The target is a type III secretion system chaperone from Pseudomonadota.

Target sequence: MNDHINRLLTDFGNALGLEGLALDENGYCCLSFDDVVVNIESVGDSSLVLLYSSLGVLSADAGPEACRRLLEANYFFHGTGGATIGLDGPTGGVAITRVVDAAGMEVLDWEAVIKAFVDAAESCAALFDAAPAAAAEAAAAPSRFEQFIRG

Starting binder: MSRLRLEVYVLSNENVLRHYLREIDEKSRERFIRKIERIIERIERSGYAETYRGRIQLKALRKNLEILRNA

Computed backbone of the complex, before any changes:
């Protein structure tokens, strides 16, 4: 199944000017779209692909309203574009995840899935307090790599 | 992706990275290094680094960071 996933990734990368995009030896690759890091991982030998992005760490001082907003976004996927928001109890880490079946997908289907995932990650990251230091510097970085997506 | 004015970085794909190293200037390479360094720092600060997926992500980021630094 990795052959089909890799063909989708290669075609997707070519549309973005990223020649040779493929999963690594662990079945993994990641890209950033602005400040959103999209992790892409094959699920065993299946046609399933896991997408995931860290949205930040929920502050120890966060009140219940941040959690309510995250749950509201999860409700029937209204705020997540088909993805799921999860919280890692021990660390406070918040992630958005989505499993898709790559079987039968063409590159345009893949592009739509990625776009929806990035959009959801951006809007869901705004739902709670996160430690801002690295995100603030990333936001200030000039966009020299827009060349990757120039048509 | 009609809205592809987004800045896209290849964080973990060695083949793509080596291709772009032939075409980017030193200042762009330094910004890319700082981008990866900030992402690594965020992962390590969050405790995510101790998870299975965090370790995979860090390994891939550190591999590309080494390539960028040695270019």
């Amino acid at each position: 199944m990795n052959d089909h996933i890799n063909r989708l990734l290669t075609d997707f990368g070519n549309a973005l000017g990223l020649e040779g995009l493929a999963l690594d030896e662990n079945g993994y690759c990641c890209l950033s779209f602005d400040d959103v890091v999209v992790n892409i991982e094959s699920v065993g030998d299946s046609s399933l692909v896991l997408l995931y992005s860290s949205l930040g760490v929920l502050s120890a001082d966060a009140g219940p309203e941040a959690c309510r907003r995250l749950l509201e976004a999860n409700y029937f996927f209204h705020g997540t574009g088909g993805a799921t928001i999860g919280l890692d109890g021990p660390t406070g880490g918040v992630a958005i995840t989505r499993v898709v079946d790559a079987a039968g997908m063409e590159v345009l289907d893949w592009e739509a899935v990625i776009k929806a995932f990035v959009d959801a990650a951006e809007s869901c990251a705004a739902l709670f307090d996160a430690a801002p230091a690295a995100a603030a510097e990333a936001a200030a970085a000039p966009s020299r790599f827009e060349q990757f997506i120039r048509g | 992706m009609s809205r592809l004015r987004l800045e896209v970085y290849v964080l973990s794909n060695e083949n793509v990275l080596r291709h772009y190293l032939r075409e980017i200037d030193e200042k762009s390479r330094e910004r890319f290094i700082r981008k990866i360094e900030r992402i690594i720092e965020r992962i390590e600060r969050s405790g995510y680094a101790e998870t299975y997926r965090g370790r995979i992500q860090l390994k891939a980021l550190r591999k590309n960071l080494e390539i960028l630094r040695n270019a």

Every structure and binding effect described here is computed rather than measured.

## Design 1: R5→Y and K35→R

Problem: Is the target predicted to be bound less tightly after R5→Y and K35→R in the binder?

Solution: Yes, less tightly. In the parent (the best design so far), R5 has no steady contact, while K35 in helix 2 hydrogen-bonds to the target's D34 backbone and forms a salt bridge with its D35. The mutant cannot be placed reliably, leaving the cause open.

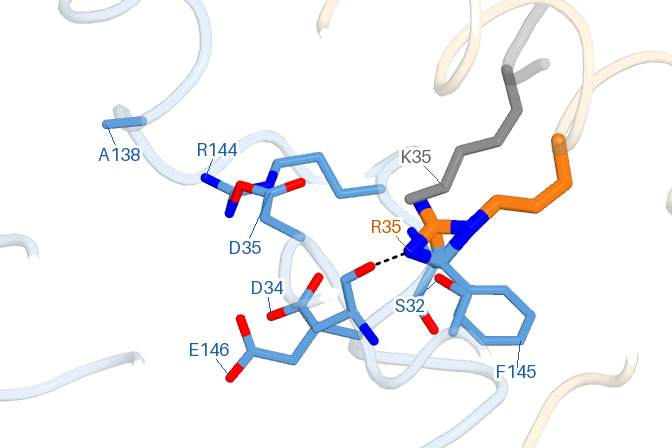
K35→R near target D34 and D35, with the old side chain gray, the new one orange and target residues blue. Only one of the repeated predictions is pictured each time, with dashes for its possible hydrogen bonds; some don't hold up in repeat predictions, and the text doesn't count them.

## Design 2: V10→E and N15→L

Problem: Do V10→E and N15→L weaken predicted binding?

Solution: Yes, severely. V10, on the binder's strand, rests against target L18 and L31, while binder N15 has no lasting partner. No trustworthy pose emerges. A charge among leucines is plausibly costly, but the two mutations are not separated.

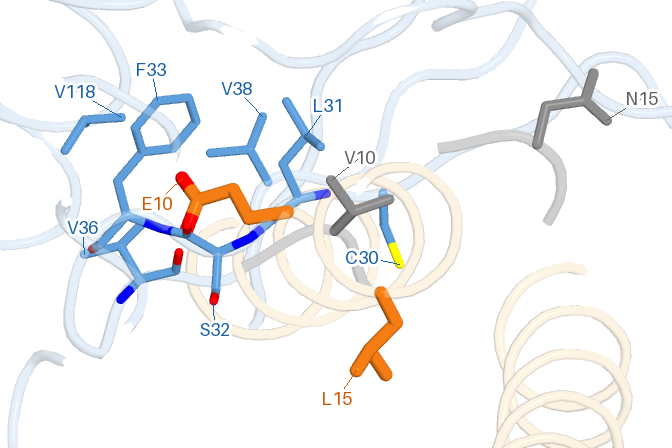
V10→E and N15→L, laid onto the parent's pose, near target L31, S32 and F33.

## Design 3: R38→Q and G47→K

Problem: Quick sanity check on R38→Q and G47→K: gain, loss, or wash?

Solution: A predicted loss. Binder R38 in helix 2 makes no steady contact, and loop residue G47 only grazes target T91. The mutant's placement is uncertain, and these contacts don't explain the drop.

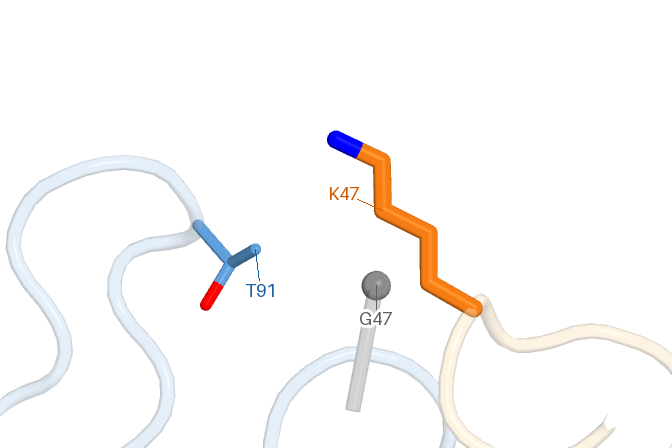
G47→K beside target T91.

## Design 4: Y9→F and L61→A

Problem: Should we expect a looser hold after Y9→F and L61→A?

Solution: Yes, the predicted hold is looser, with no dependable pose. Binder Y9 pairs with target S32 through the backbone, which phenylalanine could also do, and L61 in helix 3 has no steady target contact. The cause is unclear.

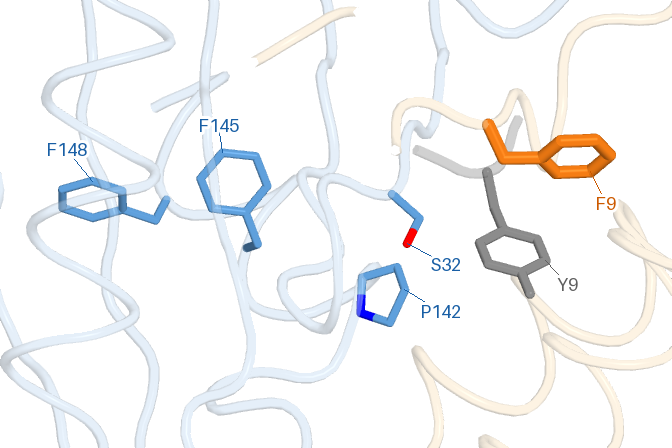
Y9→F near target S32, F145 and F148.

## Design 5: V10→M

Problem: Does V10→M weaken modelled binding?

Solution: Yes, greatly. The parent's valine fits against target L18 and L31, whereas the methionine version finds no convincing pose. Both are hydrophobic, which suggests that the longer side chain is a poor fit here.

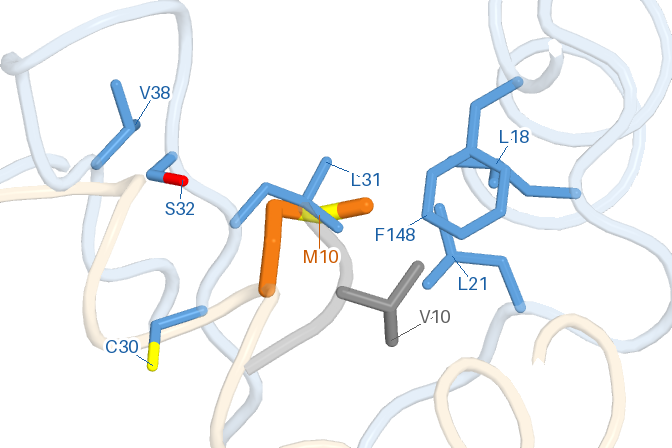
V10→M, laid onto the parent's pose, among target L18, L21 and L31.

## Design 6: R5→Q and S28→D

Problem: R5→Q with S28→D: gain, loss, or wash?

Solution: A computed loss. Neither R5 on the binder's strand nor S28 in its second helix consistently touches the target. With no reliable mutant pose, the contacts offer no explanation.

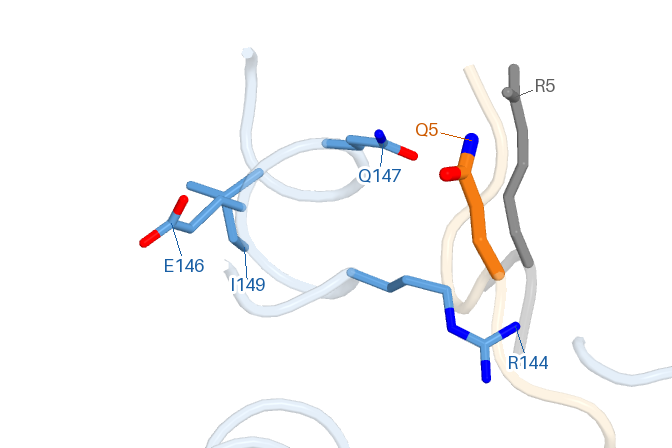
R5→Q near target R144, E146 and Q147.

## Design 7: R5→Y and I43→T

Problem: Will the target be bound less tightly in the model after R5→Y and I43→T?

Solution: No, far more tightly by prediction, and this becomes the parent. The pose shifts, and where R5 had no partner, binder Y5 lies against target F33 and V118. Binder position 43 has no steady contact before or after, and V10 lets go of target L18. An aromatic ring covering a hydrophobic patch is an appealing explanation, but R5→Y also appeared in the unsuccessful design 1 and cannot take sole credit.

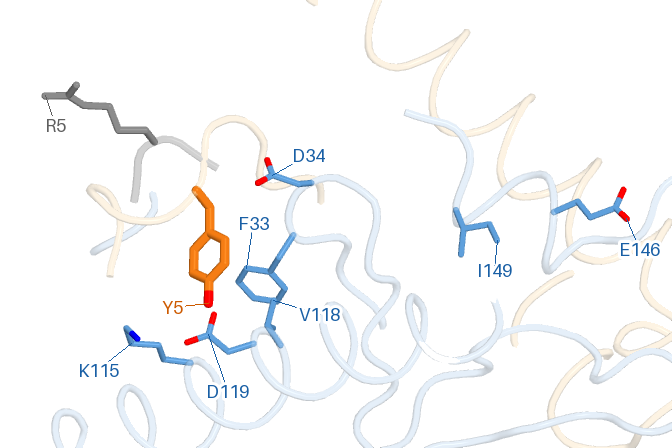
R5→Y near target F33, D34 and V118.

## Design 8: E7→S and I56→K

Problem: Do E7→S and I56→K weaken predicted binding?

Solution: Yes, they do. Binder S7 keeps the backbone bonds to target D34. K56 still leans on target Y28 and adds a salt bridge to target E41, but the pose moves and binder Y20 leaves target L18. An added salt bridge does not guarantee a better design.

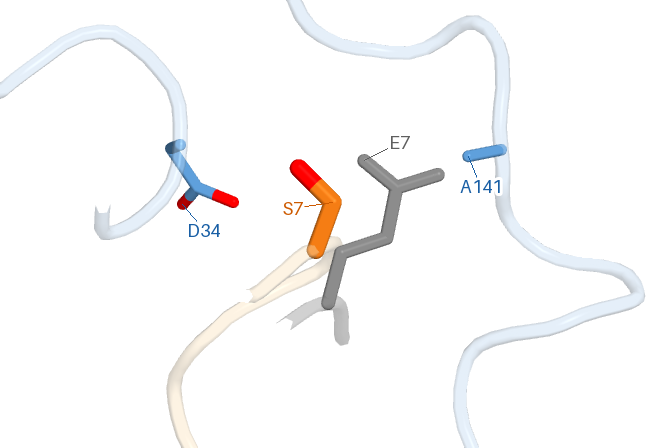
E7→S near target D34 and A141.

## Design 9: H19→Y and I39→Y

Problem: Quick check on H19→Y and I39→Y: gain, loss, or wash?

Solution: A large predicted loss. In the parent, H19 touches and hydrogen-bonds to target E19, and I39 sits against target V37. The mutant has no credible pose. Either tyrosine may be too bulky for its place on the binder's helices.

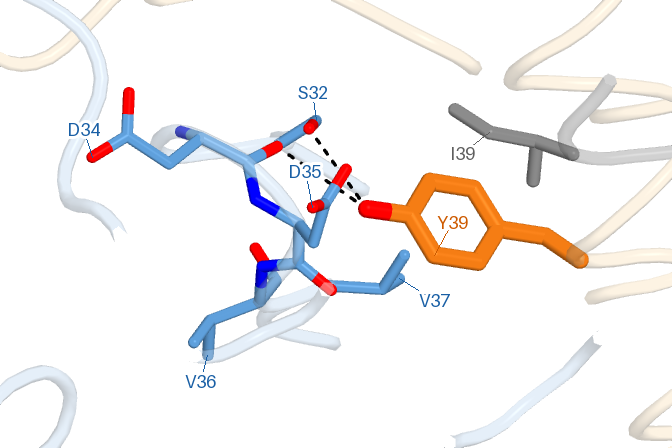
I39→Y near target D35, V36 and V37.

## Design 10: E7→S

Problem: Is the target expected to be bound less tightly after E7→S alone?

Solution: Yes, less tightly. The backbone bonds to target D34 survive, but binder Y20 again loses target L18 as V16 gains target G20. The effect looks indirect, and E7→S may account for some of the drop in design 8.

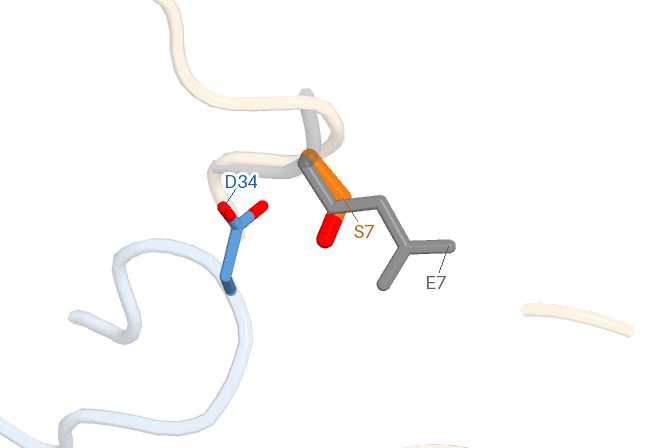
E7→S beside target D34.

## Design 11: Y20→L and Y48→F

Problem: Do Y20→L and Y48→F weaken computed binding?

Solution: No, they strengthen it, and both carry forward. In helix 1, L20 keeps the contact with target L18, which binder V16 now joins. In a binder loop, F48 retains target S54 and adds target Y52. Dropping the hydroxyl may let that ring pack more closely, though either mutation could be responsible.

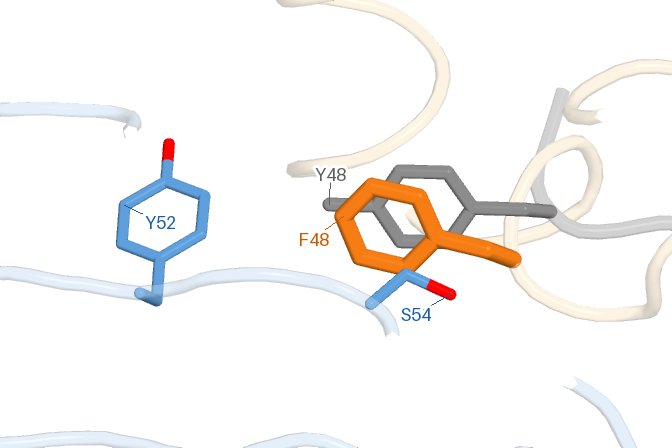
Y48→F beside target Y52 and S54.

## Design 12: L6→K and V10→P

Problem: L6→K with V10→P: gain, loss, or wash?

Solution: A predicted gain, giving a new parent. Binder K6 keeps the backbone bond to target D34. P10 nestles against target L18 where valine touched target L31, and binder L20 gives up its own contact with L18. Unlike glutamate or methionine, proline is both compact and nonpolar, which may suit this spot, although its effect is not separated from that of K6.

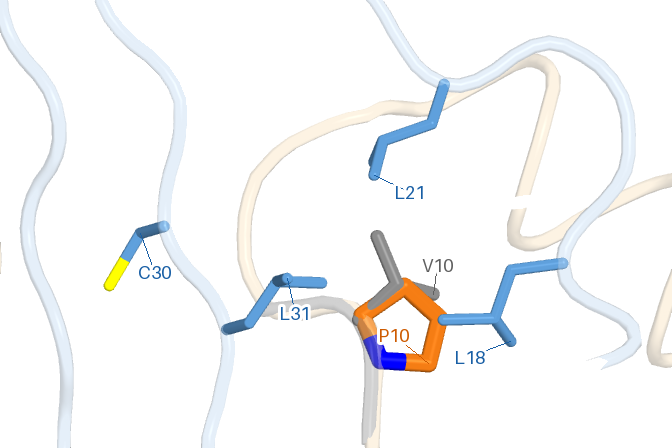
V10→P among target L18, L21, C30 and L31.

## Design 13: Y5→R and L21→A

Problem: Will the modelled grip loosen after Y5→R and L21→A?

Solution: Yes, sharply. Binder Y5 covered target F33 and V118, while arginine finds no steady partner. The pose shifts, and binder K6 takes over that patch, adding a salt bridge to target E122. This fits a preference for a ring there, but L21→A, though without steady target contact, could also unsettle the binder's fold.

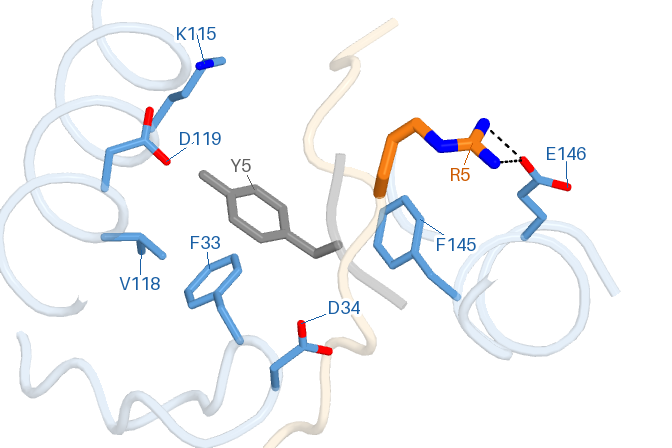
Y5→R near target F33, V118 and D119.

## Design 14: P10→L and L11→V

Problem: Do P10→L and L11→V weaken predicted binding?

Solution: Yes, they do. The parent's L11 pairs backbones with target C30 and packs against target C30, L31, S32 and V37. Now the binder's neighbors roughly swap roles: L10 takes target C30, S32 and V37, while V11 takes target L18. Binder Y9 loses its backbone pairing with target S32, suggesting that the strand has slipped out of register.

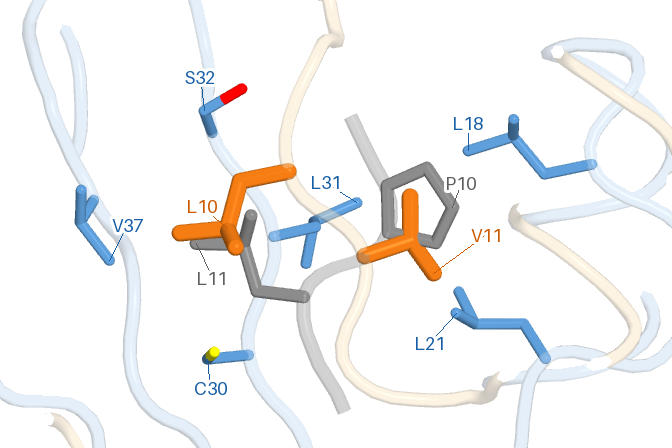
P10→L and L11→V near target L18, C30, S32 and V37.

## Design 15: K6→Y

Problem: Quick sanity check on K6→Y: gain, loss, or wash?

Solution: A predicted gain, and Y6 joins the parent. Lysine offered only a backbone bond to target D34. In a shifted pose, tyrosine packs among target F33, D34, V118, F148 and R150, hydrogen-bonds to target D119 and E122, and pairs backbones with target Q147 and F148. It seems well matched, with a ring for the hydrophobic patch and a hydroxyl for the acids nearby. Binder R3 also gains bonds to target E146 and R150, despite sharing the latter's charge.

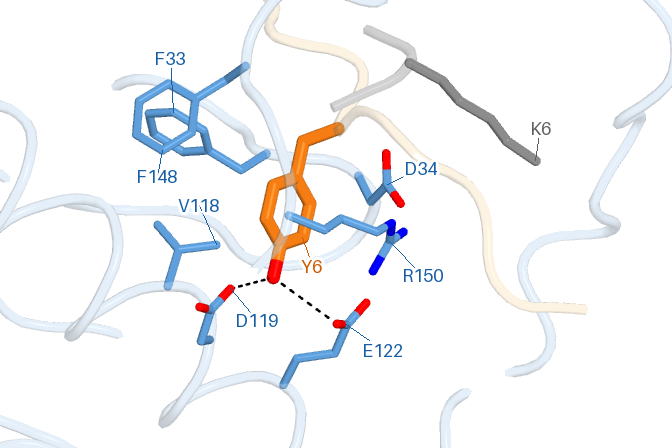
K6→Y among target F33, V118, D119, E122 and F148.

## Design 16: M1→L

Problem: Is the target predicted to be bound less tightly after M1→L?

Solution: Yes, less tightly. Binder M1 had no steady contact, and leucine reaches target K115. However, the pose changes and binder R3 loses its bonds to target E146 and R150. That may outweigh the new packing, which includes binder V8 against target L16 and L31.

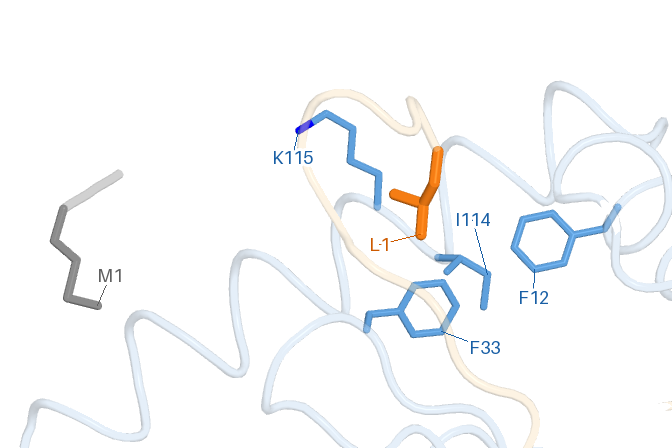
M1→L, with the old binder laid onto the new pose, near target F12, I114 and K115.

## Design 17: L4→E

Problem: Does L4→E weaken binding in the model?

Solution: No, predicted binding looks about the same, and the parent stays. Binder L4 touches target I149 and pairs backbones with target R150, while glutamate does neither. Binder R3 also loses its salt bridge to target E146, so these peripheral contacts appear dispensable.

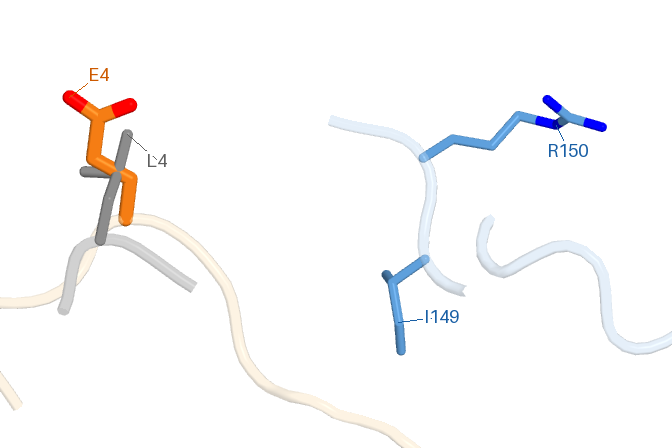
L4→E beside target I149 and R150.

## Design 18: M1→L and K35→R

Problem: M1→L with K35→R: gain, loss, or wash?

Solution: A large computed loss. Binder L1 has no steady partner, and R3 again parts from target E146 and R150. Binder R35 preserves lysine's contacts with target D34 and D35. Since M1→L alone costs less, arginine probably adds a penalty, consistent with design 1, though its contacts don't show why.

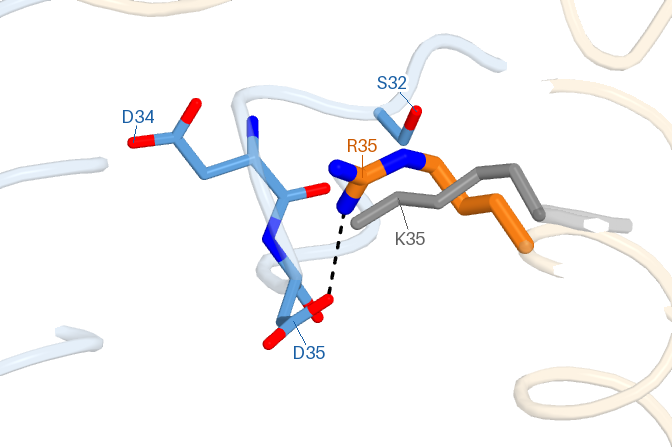
K35→R near target S32, D34 and D35.

## Design 19: L4→E and E7→S

Problem: Will the target be bound less tightly after L4→E and E7→S?

Solution: No, about equally tightly by prediction, so neither is kept. Binder E4 loses target I149 but retains backbone pairing with target R150. S7 keeps its backbone bonds to target D34 while shedding contacts with target S143, F145 and E146. It also removes a negative charge near target D34 and E146, which may explain why a mutation that hurt earlier is tolerated here.

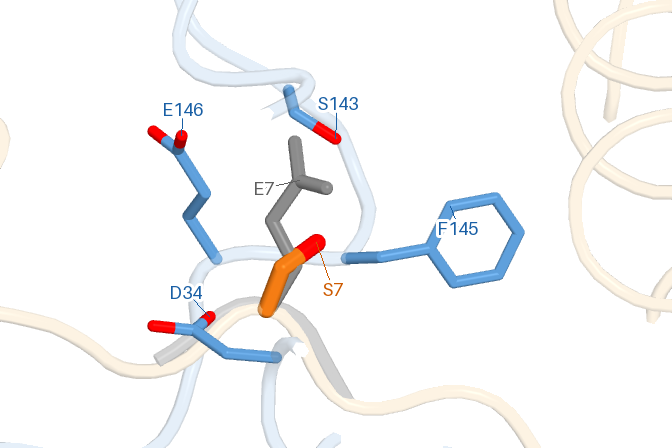
E7→S near target D34, S143, F145 and E146.

## What this target wants

The best overall is design 15, predicted to bind far better than the start, with a confidently modelled interface. It carries R5→Y, L6→Y, V10→P, Y20→L, I43→T and Y48→F.

Final binder: MSRLYYEVYPLSNENVLRHLLREIDEKSRERFIRKIERIIERTERSGFAETYRGRIQLKALRKNLEILRNA

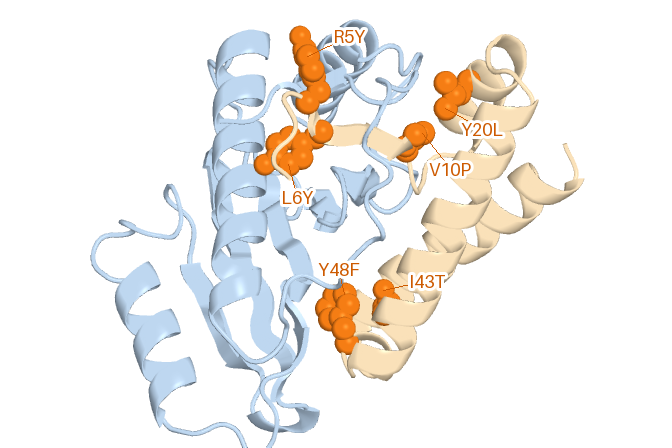
The final complex, with the target pale blue, the binder pale orange and side chains that differ from the start as orange spheres.

The predictions favor a binder whose residues 7, 9 and 11 pair backbones with target D34, S32 and C30. The clearest side-chain preference is tyrosine at binder position 6, covering target F33 and V118 while reaching target D119 and E122. An aromatic at binder position 5 also looks useful, and ends up against target E146 through I149.

The favored binder has a compact nonpolar residue at 10 and leucine at 11. Its hydrophobic V16 and L20 meet target L18, I39 meets target V37, and F48 meets target S54. Lysine at binder position 35 complements target D34 and D35.

The predictions argue against long or charged side chains at binder position 10, leucine at 1 and probably arginine at 35. They also disfavor placing tyrosines at both 19 and 39, and changes that pull the strand out of register.